Engineering an antibody Fv against a peptidylprolyl isomerase

A tryptophan, the only one in the target's sequence, sits on a short helix at the site where this antibody is modelled to dock. Around it lie hydrophobic side chains, a loop with exposed backbone groups and a rim of charged residues. The target is a eukaryotic peptidylprolyl isomerase, or possibly one domain of it, and the binder is an Fv made of VH and VL domains. All structures here are computed, and every effect comes from comparing predicted interfaces, with nothing measured at the bench.

Target sequence: MGVTRTVVREGAGRTPNAGEVVKAHYTGRLKDSGHEFDSSRDRGKPLTFVIGIGSVIKGWDEGISEMKLGEASTLHVTSDYGYGREGAGPIPPNADLEFDVELVAIGNDAIPGNSSVSTCEAFGIQLCAVQ

Starting design: VH: QVQLQESGPGLVKPSETLSLTCAVSGHSVSGNYTWGWIRQPPGRGLEWIGSIDFSGNTYTNPSLKSRATISVDTSKNQFSLKLNSVTAADTAVYYCARELQLPFGFEYWGQGTLVTVSS VL: DIQLTQSPSFLSASVGDRVTIICRASQGIDDLLAWYQQKPGKAPKLLIYAADRLYSGVPSRFSGSGSGTEFTLTISSLQPEDFATYYCQQLASLPWTFGQGTKVEIK

Predicted structure:
């Protein structure tokens, strides 16, 4: 209910506190159709935002607050934790959403730009460089 | 299609409470958005007063020293500002606005209402 | 509190000019910066968010750049409707704060 989180690749270290600046890569899809409506990976840089203060949808504020630095997870967001009865742009009214999210920085703490370990894969893609 | 309209008295006496209401149309005030108040003294820059998020948490500018209260009335689809103990320094155009969710900034603004604090 | 200082505070320009406005933050704010245009008697209008992203419906002659502490708003070819006051705003730390504004007037 609201938001649920399916961990795809575990992170390490801490979770963010409310009011911290975080960076996350994401791909958003409509749950019913699977249609992708937005992705930070298409833009080549993560989204920067302040967590826990209502700057993002409720599903993100609550779901990403539970993620550890470096975690890759799918957030399953009901419409009331998303864009609700009004929708937004390409998102229709009452849409349930799925977000593939990778938390790449919390404040000054960031994941390395590359890694030689196989656990860097998630969502069918390589999330960090293989040496 | 989201429209915001400020309303309230244009003249408030010093030491009294300034009360403003923002009527929201084309969108529910109880949706997944954050609603804010910004003011602009005549001929000067913009100052954020405070915001209320979709969970009912309020955030106010510390410069107002807890004089500002922001609230939501879902039955009227409105949100409101009360500013206690006003002085001439509180004379400004007051704007209500909706904060953009992914990405950030204030995307929809009311037209603004001038409030003059004068005896 | 994060202070934003805009340069210049005032400029005079002609239609067709390339205009650049600078916003400097007192501490690092990543790309959490927005730009607004305000015409006399009107509410501000969002132009740029996340430092370099163009808001929907804003003409492509507007662009933003920068990260950290220094940011620019550029108008590649100034049009008559662009004579206005421009404000930057940071969204990295509460309280949200604005620059003092840059007034762009016709020469």
């Amino acid at each position: 209910m609201g938001v649920t989180r399916t961990v795809v690749r575990e992170g390490a270290g801490r979770t963010p506190n409310a009011g911290e600046v975080v960076k996350a890569h994401y791909t958003g899809r409509l749950k019913d159709s699977g249609h992708e409506f937005d992705s930070s990976r298409d833009r080549g840089k993560p989204l920067t935002f302040v967590i826990g203060i209502g700057s993002v949808i409720k599903g993100w504020d609550e779901g990403i607050s539970e993620m550890k630095l470096g975690e890759a997870s799918t957030l399953h967001v009901t419409s009331d934790y998303g864009y609700g009865r009004e929708g937004a742009g390409p998102i229709p009214p009452n849409a349930d959403l799925e977000f593939d999210v990778e938390l790449v920085a919390i404040g000054n703490d960031a994941i390395p730009g590359n890694s030689s370990v196989s656990t860097c894969e998630a969502f069918g893609i390589q999330l960090c460089a293989v040496q | 299609q989201v429209q915001l309209q400020e309303s309230g008295p244009g003249l408030v006496k010093p030491s009294e409470t300034l009360s403003l209401t923002c009527a929201v149309s084309g969108h529910s005030v109880s949706g997944n958005y954050t609603w804010g108040w910004i003011r602009q003294p005549p001929g000067r820059g913009l100052e954020w007063i405070g915001s209320i998020d979709f969970s009912g948490n309020t955030y106010t500018n510390p410069s107002l020293k807890s004089r500002a209260t922001i609230s939501v009335d879902t039955s009227k689809n409105q949100f409101s500002l009360k500013l206690n103990s006003v002085t001439a320094a509180d004379t400004a155009v007051y704007y209500c606005a909706r904060e953009l969710q992914l990405p950030f900034g204030f995307e929809y603004w009311g037209q603004g209402t001038l409030v003059t604090v004068s005896s | 509190d994060i202070q934003l200082t805009q340069s210049p505070s005032f400029l005079s320009a002609s239609v067709g000019d390339r205009v650049t406005i600078i916003c400097r933050a007192s501490q690092g704010i990543d790309d959490l910066l927005a730009w607004y245009q305000q015409k006399p008697g009107k509410a501000p209008k969002l132009l740029i968010y996340a430092a370099d992203r163009l808001y929907s419906g804003v003409p492509s002659r507007f662009s933003g750049s920068g990260s950290g502490t220094e940011f620019t708003l550029t108008i590649s070819s100034l049009q008559p409707e662009d004579f206005a006051t421009y404000y930057c705003q940071q969204l990295a730390s509460l309280p949200w704060t604005f620059g003092q504004g840059t007034k762009v007037e016709i020469k």

Numbering runs sequentially along each chain and follows no antibody scheme. Binder residues are marked VH or VL, and all others belong to the target.

In the starting model, VH Leu102 rests against that tryptophan, Trp60. Residues from all three VH CDRs meet the target loop running from Gly52 to Ile57, while VL lies over the strand residues Val21 and Thr48 and pairs its aspartates with Lys23 and Lys45. Each round makes one mutation in the parent, meaning the best design so far.

Round 1 makes VL W96Y, in CDR-L3, and predicted affinity for the target is maintained relative to the parent. VL Trp96 packs against the target's Ile53, whereas the smaller tyrosine only grazes Ile53 and Ser55. Elsewhere, VH Phe54 gains contact with Asp61 and VH Glu99 with Ser55. Either the tryptophan contributes little or these gains offset its loss. The parent is kept.

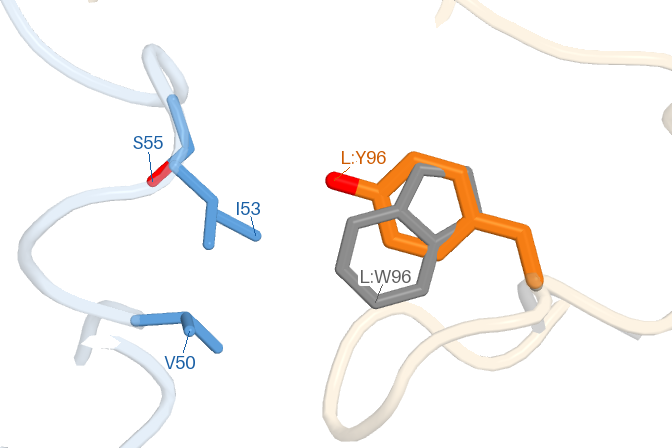
VL W96Y beside target Val50, Ile53 and Ser55, with the old side chain in gray, the new one in orange and target residues in blue. Here and below, any dashes link polar atoms that lie close in one sampled model; a bond that most other predictions lack is treated as absent in the text.

Round 2 turns to VH T34V, in CDR-H1, and predicted binding suffers badly. VH Thr34 forms a hydrogen bond to the backbone of the target's Gly54. Valine has nearly the same shape but carries a methyl in place of the hydroxyl, and the variant cannot be placed on the target with confidence. The missing hydroxyl is the likely cause, and threonine stays.

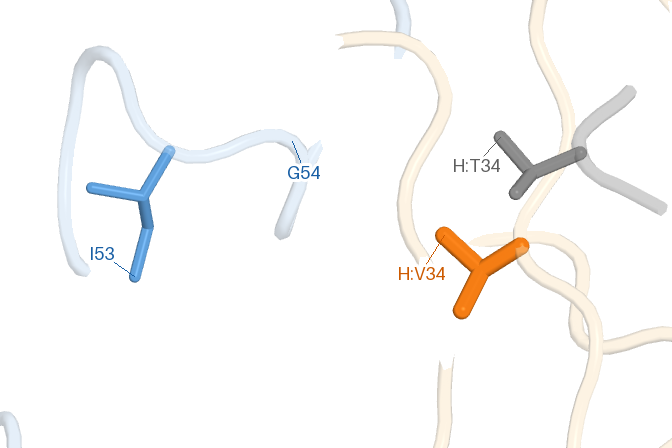
VH T34V with target Ile53 and Gly54.

In round 3, in the presence of VH D53L, modelled binding appears greatly diminished. VH Asp53, in CDR-H2, makes only glancing contact with the target's Ile53 and Gly54, and the leucine variant yields no reliable complex. So faint a contact does not explain the loss, although the aspartate may help shape its own loop. The mutation is discarded.

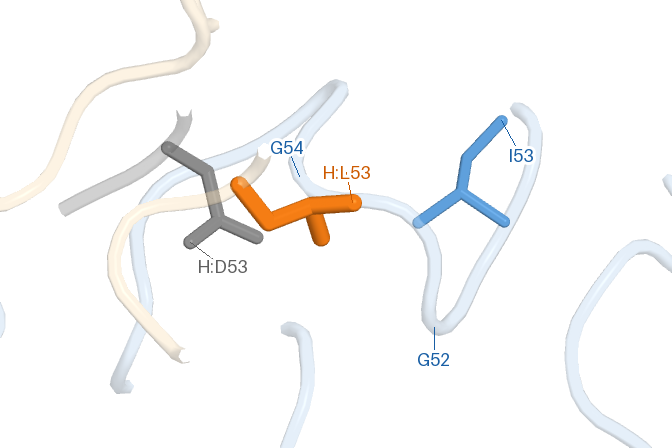
VH D53L with target Gly52, Ile53 and Gly54.

With VH H27R in round 4, predicted binding weakens sharply. VH His27, in CDR-H1, lies against Glu86 in a target loop. An arginine could in principle form a salt bridge there, yet no dependable docking emerges. The compact ring may fit where a long, flexible side chain does not, so opposite charges alone are no guarantee of a gain. Histidine remains.

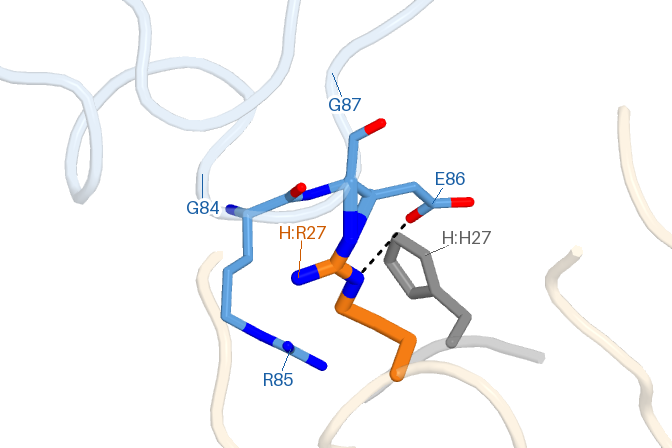
VH H27R near target Gly84, Arg85, Glu86 and Gly87.

Round 5 introduces VL D30Q, in CDR-L1, and in silico the variant's affinity falls far below the parent's. VL Asp30 forms a salt bridge with the target's Lys23 and packs against Thr48. Glutamine is longer and neutral, and its position on the target is left uncertain. Loss of the charge pair is a plausible reason, though the added length may also matter. The aspartate is retained.

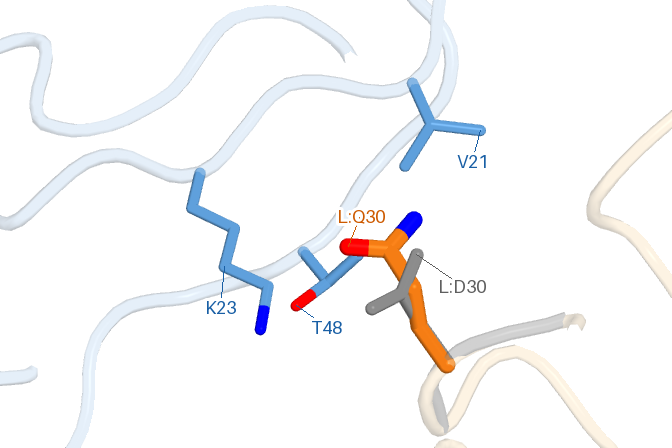
VL D30Q, with the variant laid onto the earlier design's pose, beside target Val21, Lys23 and Thr48.

In round 6, predicted affinity following VH Y59I decreases steeply from that of the parent. VH Tyr59, in CDR-H2, lies against the target's Ile53. Isoleucine is hydrophobic too, but it branches close to the backbone and has no flat face. The variant gives no trustworthy complex from which to read a cause, and the starting design is still the parent.

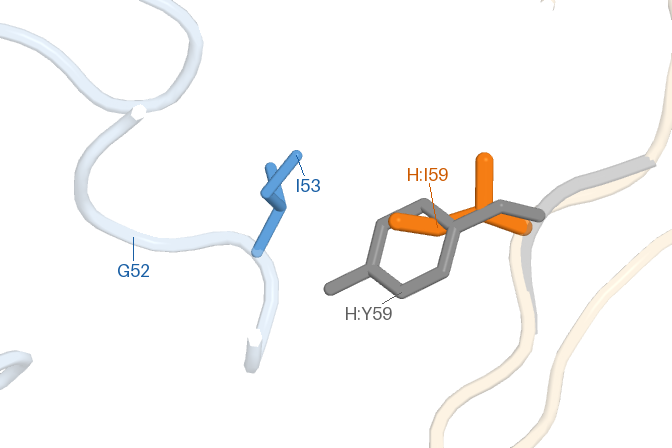
VH Y59I, with the variant laid onto the earlier design's pose, beside target Gly52 and Ile53.

Round 7 takes up VL R53Y, in CDR-L2, and predicted binding improves. VL Arg53 presses against the target's Arg43, bringing like charges together. The neutral tyrosine only brushes Arg43 and Lys45, so the gain probably comes from relieving repulsion at this basic patch. Meanwhile VH Phe54 picks up contact with Asp61, and VH Asn32 stops packing against Gly82. This variant becomes the parent.

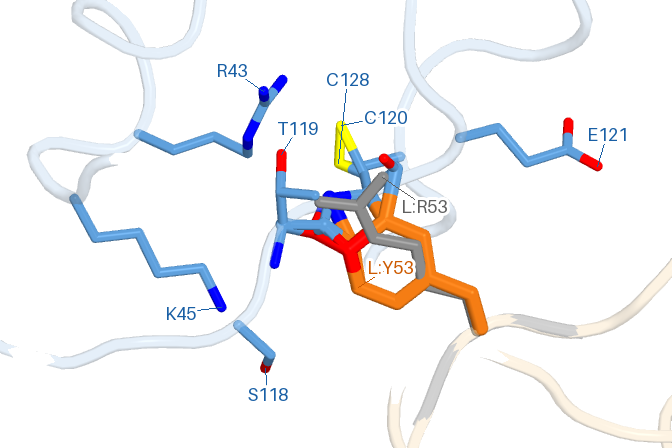
VL R53Y, with the old binder laid onto the new pose, among target residues including Arg43 and Lys45.

In round 8, in the presence of VH F54Y, modelled binding appears enhanced. VH Phe54, in CDR-H2, rests on the target's Gly54 and Ile57 and on the helix residues Lys58 and Asp61. Tyrosine preserves that packing and adds hydrogen bonds to Asp61 and the backbone of Val56, although VH Gln101 loses contact with Ile57. The hydroxyl seems to make use of polar partners at the edge of the ring, and the mutation is carried forward.

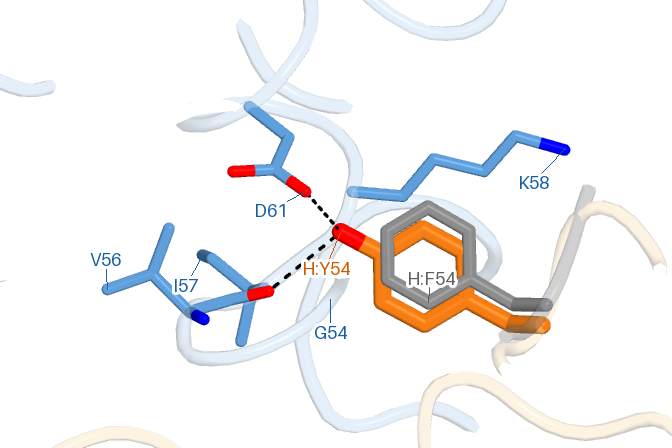
VH F54Y with target Gly54, Val56, Ile57, Lys58 and Asp61.

With VH Y54N in round 9, predicted binding weakens greatly. Asparagine can form hydrogen bonds, but it is much shorter than tyrosine and hardly reaches the target's Gly54, Val56, Ile57 and Lys58. The tyrosine's packing and hydrogen bonds are gone, as is the bond from VH Gln101 to the Val56 backbone. A polar group without the ring appears insufficient, so tyrosine stays.

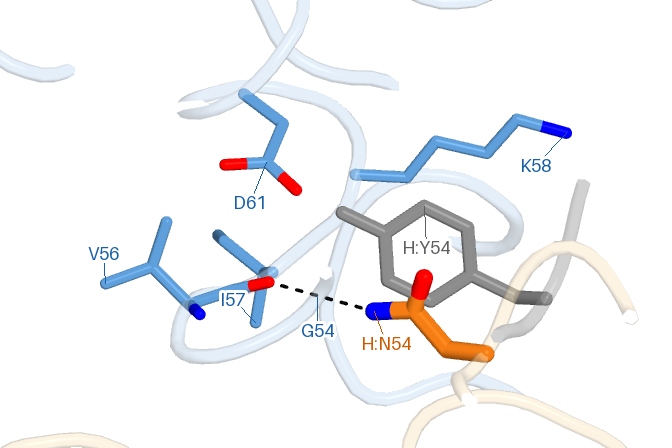
VH Y54N with target Gly54, Val56, Ile57, Lys58 and Asp61.

Round 10 tests VH Y54E, and in silico the variant's affinity declines severely relative to the parent. No credible docking is found. Glutamate might have paired with the target's Lys58, but it would also bring a negative charge toward Asp61 and, like asparagine, it lacks the ring. The shared loss of aromatic packing is the simplest reading of both results. The parent is unchanged.

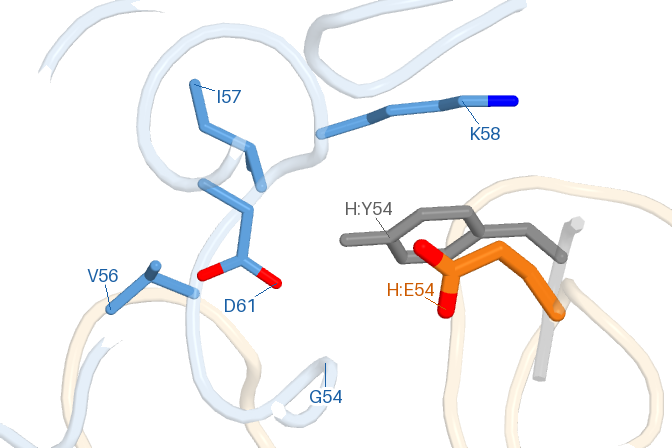
VH Y54E with target Gly54, Val56, Ile57, Lys58 and Asp61.

In round 11, predicted affinity following VH F106K increases greatly over that of the parent. Neither phenylalanine nor lysine at this CDR-H3 position keeps a steady contact with the target, but the interface shifts. VH Leu102 gives up packing on Val56 and forms backbone-to-backbone hydrogen bonds with Ser55 and Ile57. VH Gln101 regains contact with Ile57, while both it and VH Tyr54 lose their bonds to the Val56 backbone.

The effect is presumably indirect: replacing a bulky hydrophobic residue near the base of CDR-H3 may let the loop settle into a shape whose main chain pairs with the target's. The variant becomes the parent, now carrying VL R53Y, VH F54Y and VH F106K.

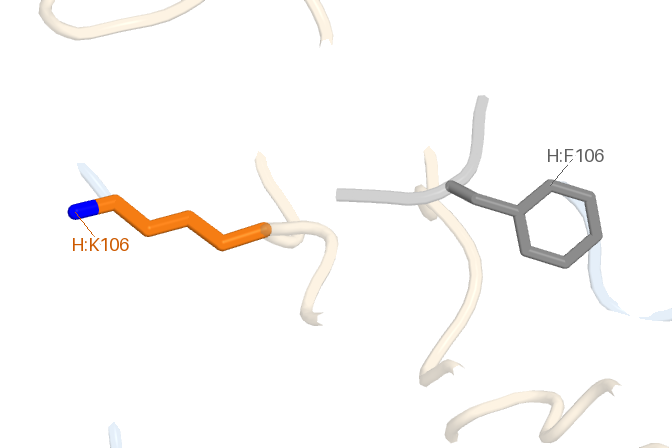
VH F106K, with the old binder laid onto the new pose and no target residue close enough to be drawn.

Round 12 concerns VH Q101R, in CDR-H3, and predicted binding is essentially unaffected. Arginine keeps the glutamine's packing on the target's Val56 and Ile57 and extends to Tyr83, while VH Pro103 gains contact with Tyr26. However, the backbone of VH Phe104 loses its hydrogen bond to Tyr83, and VL Asp31 loses its salt bridge to Lys45 and its hydrogen bond to Thr48. Gains and losses seem to cancel, and glutamine is kept.

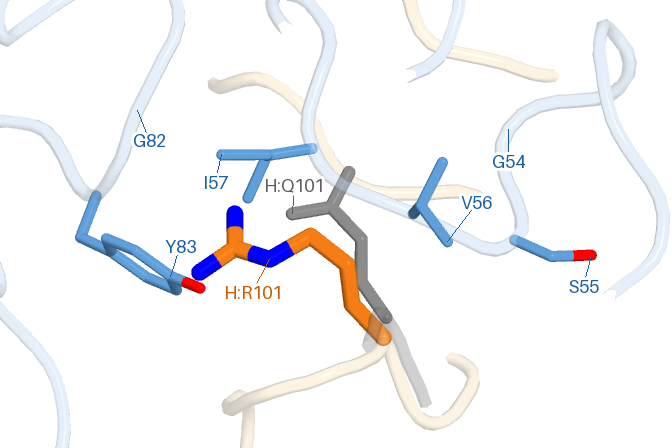
VH Q101R among target residues including Val56, Ile57 and Tyr83.

In round 13, in the presence of VH Y59S, modelled binding appears little changed. Serine abandons the tyrosine's contact with the target's Ile53, and VH Thr34 loses its bond to the Gly54 backbone. Both are evidently dispensable in this variant, so lost packing alone is a poor explanation for round 6. Isoleucine's branched shape may have been the trouble, or the present parent may be more forgiving. Tyrosine remains.

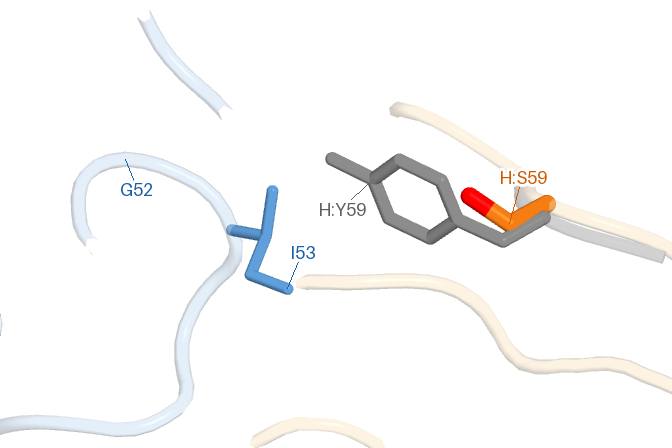
VH Y59S with target Gly52 and Ile53.

With VH T34S in round 14, predicted binding holds steady. Serine keeps the hydrogen bond to the target's Gly54 backbone, though VL Asp31 loses its salt bridge to Lys45. Set beside the valine of round 2, this suggests that the hydroxyl matters more than the methyl. The parents differ, however, and round 13 shows that the bond itself can lapse without evident cost. The parent keeps threonine.

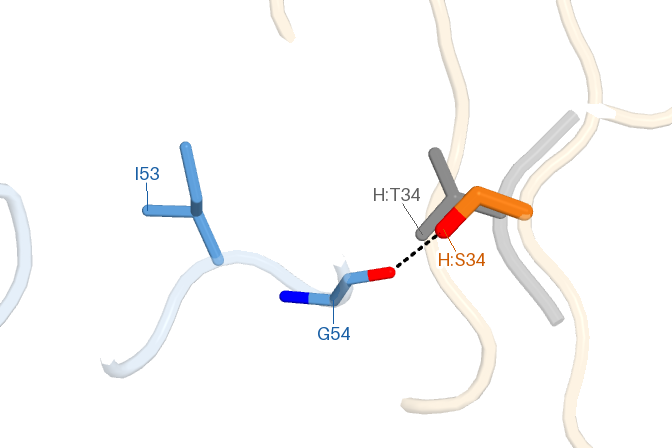
VH T34S with target Ile53 and Gly54.

Round 15 makes VL D52E, in CDR-L2, and in silico the variant's affinity is on par with the parent's. Both acids form a salt bridge with the target's Lys45, whose flexible side chain can presumably accommodate the extra methylene. VH Gln101 recovers its bond to the Val56 backbone, and VL Asp31 loses its bond to Thr48. The mutation is not adopted.

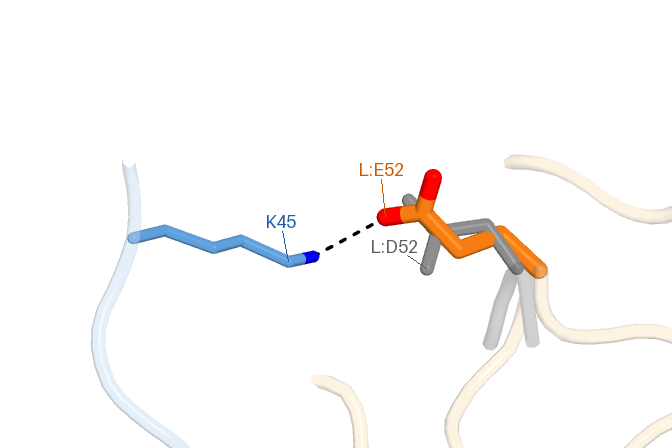
VL D52E with target Lys45.

In round 16, predicted affinity following VH Y54F is maintained at about the parent's level. Phenylalanine keeps the packing on the target's Gly54, Lys58 and Asp61 and gives up the hydrogen bond to Asp61. The hydroxyl helped in round 8, but there the tyrosine also bonded to the Val56 backbone, a contact lost in round 11. Its value therefore seems to depend on the surrounding interface, while the ring is the constant requirement. Tyrosine is retained.

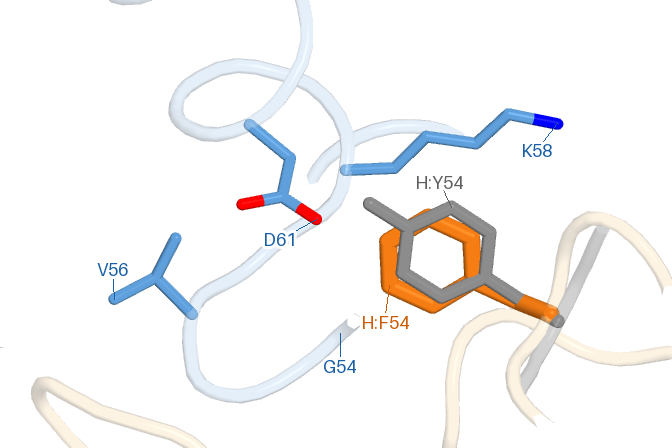
VH Y54F with target Gly54, Val56, Lys58 and Asp61.

The best design overall is the one reached in round 11, with VL R53Y, VH F54Y and VH F106K. It is predicted to bind far better than the starting design, and its interface is modelled with confidence.

Final design: VH: QVQLQESGPGLVKPSETLSLTCAVSGHSVSGNYTWGWIRQPPGRGLEWIGSIDYSGNTYTNPSLKSRATISVDTSKNQFSLKLNSVTAADTAVYYCARELQLPFGKEYWGQGTLVTVSS VL: DIQLTQSPSFLSASVGDRVTIICRASQGIDDLLAWYQQKPGKAPKLLIYAADYLYSGVPSRFSGSGSGTEFTLTISSLQPEDFATYYCQQLASLPWTFGQGTKVEIK

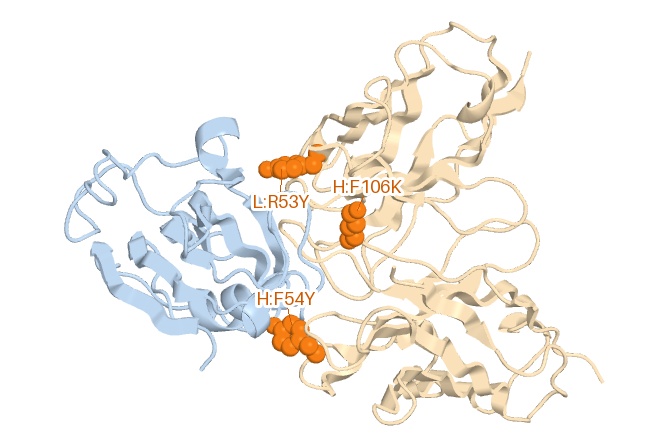
The whole final complex, with the target in pale blue, the binder in pale orange and the side chains that differ from the start as orange spheres.

In this model VH Pro103 rests on Trp60. VH Phe104, which began against Phe49, Ser55 and Val56, now sits among Phe37, Asp38, Tyr83, Ala88, Pro90 and Ile91. VH His27 and VH Arg98 engage Glu86, and VL Tyr53 packs against Arg43 and forms a hydrogen bond with it.

The predictions thus favor a CDR-H3 that pairs its backbone with the target's Ser55 and Ile57, supported by lysine rather than phenylalanine at VH 106. Its hydrophobic tip, VH 102 to 104, fills the region around Trp60, though those positions were never varied. Beside the target loop, the models favor an aromatic ring at VH 54, a small hydroxyl-bearing residue at VH 34 and aspartate at VH 53, with histidine at VH 27 facing Glu86. Along the basic rim they favor acids at VL 30 and VL 52, opposite Lys23 and Lys45, and a neutral tyrosine at VL 53. VL 96 and VH 101 allow some latitude, as does VH 59, where serine is tolerated but isoleucine fares badly. The changes to avoid are a positive charge against Arg43, loss of the acid facing Lys23, a non-aromatic polar residue at VH 54, arginine at VH 27, and aliphatic replacements for the polar residues at VH 34 and VH 53.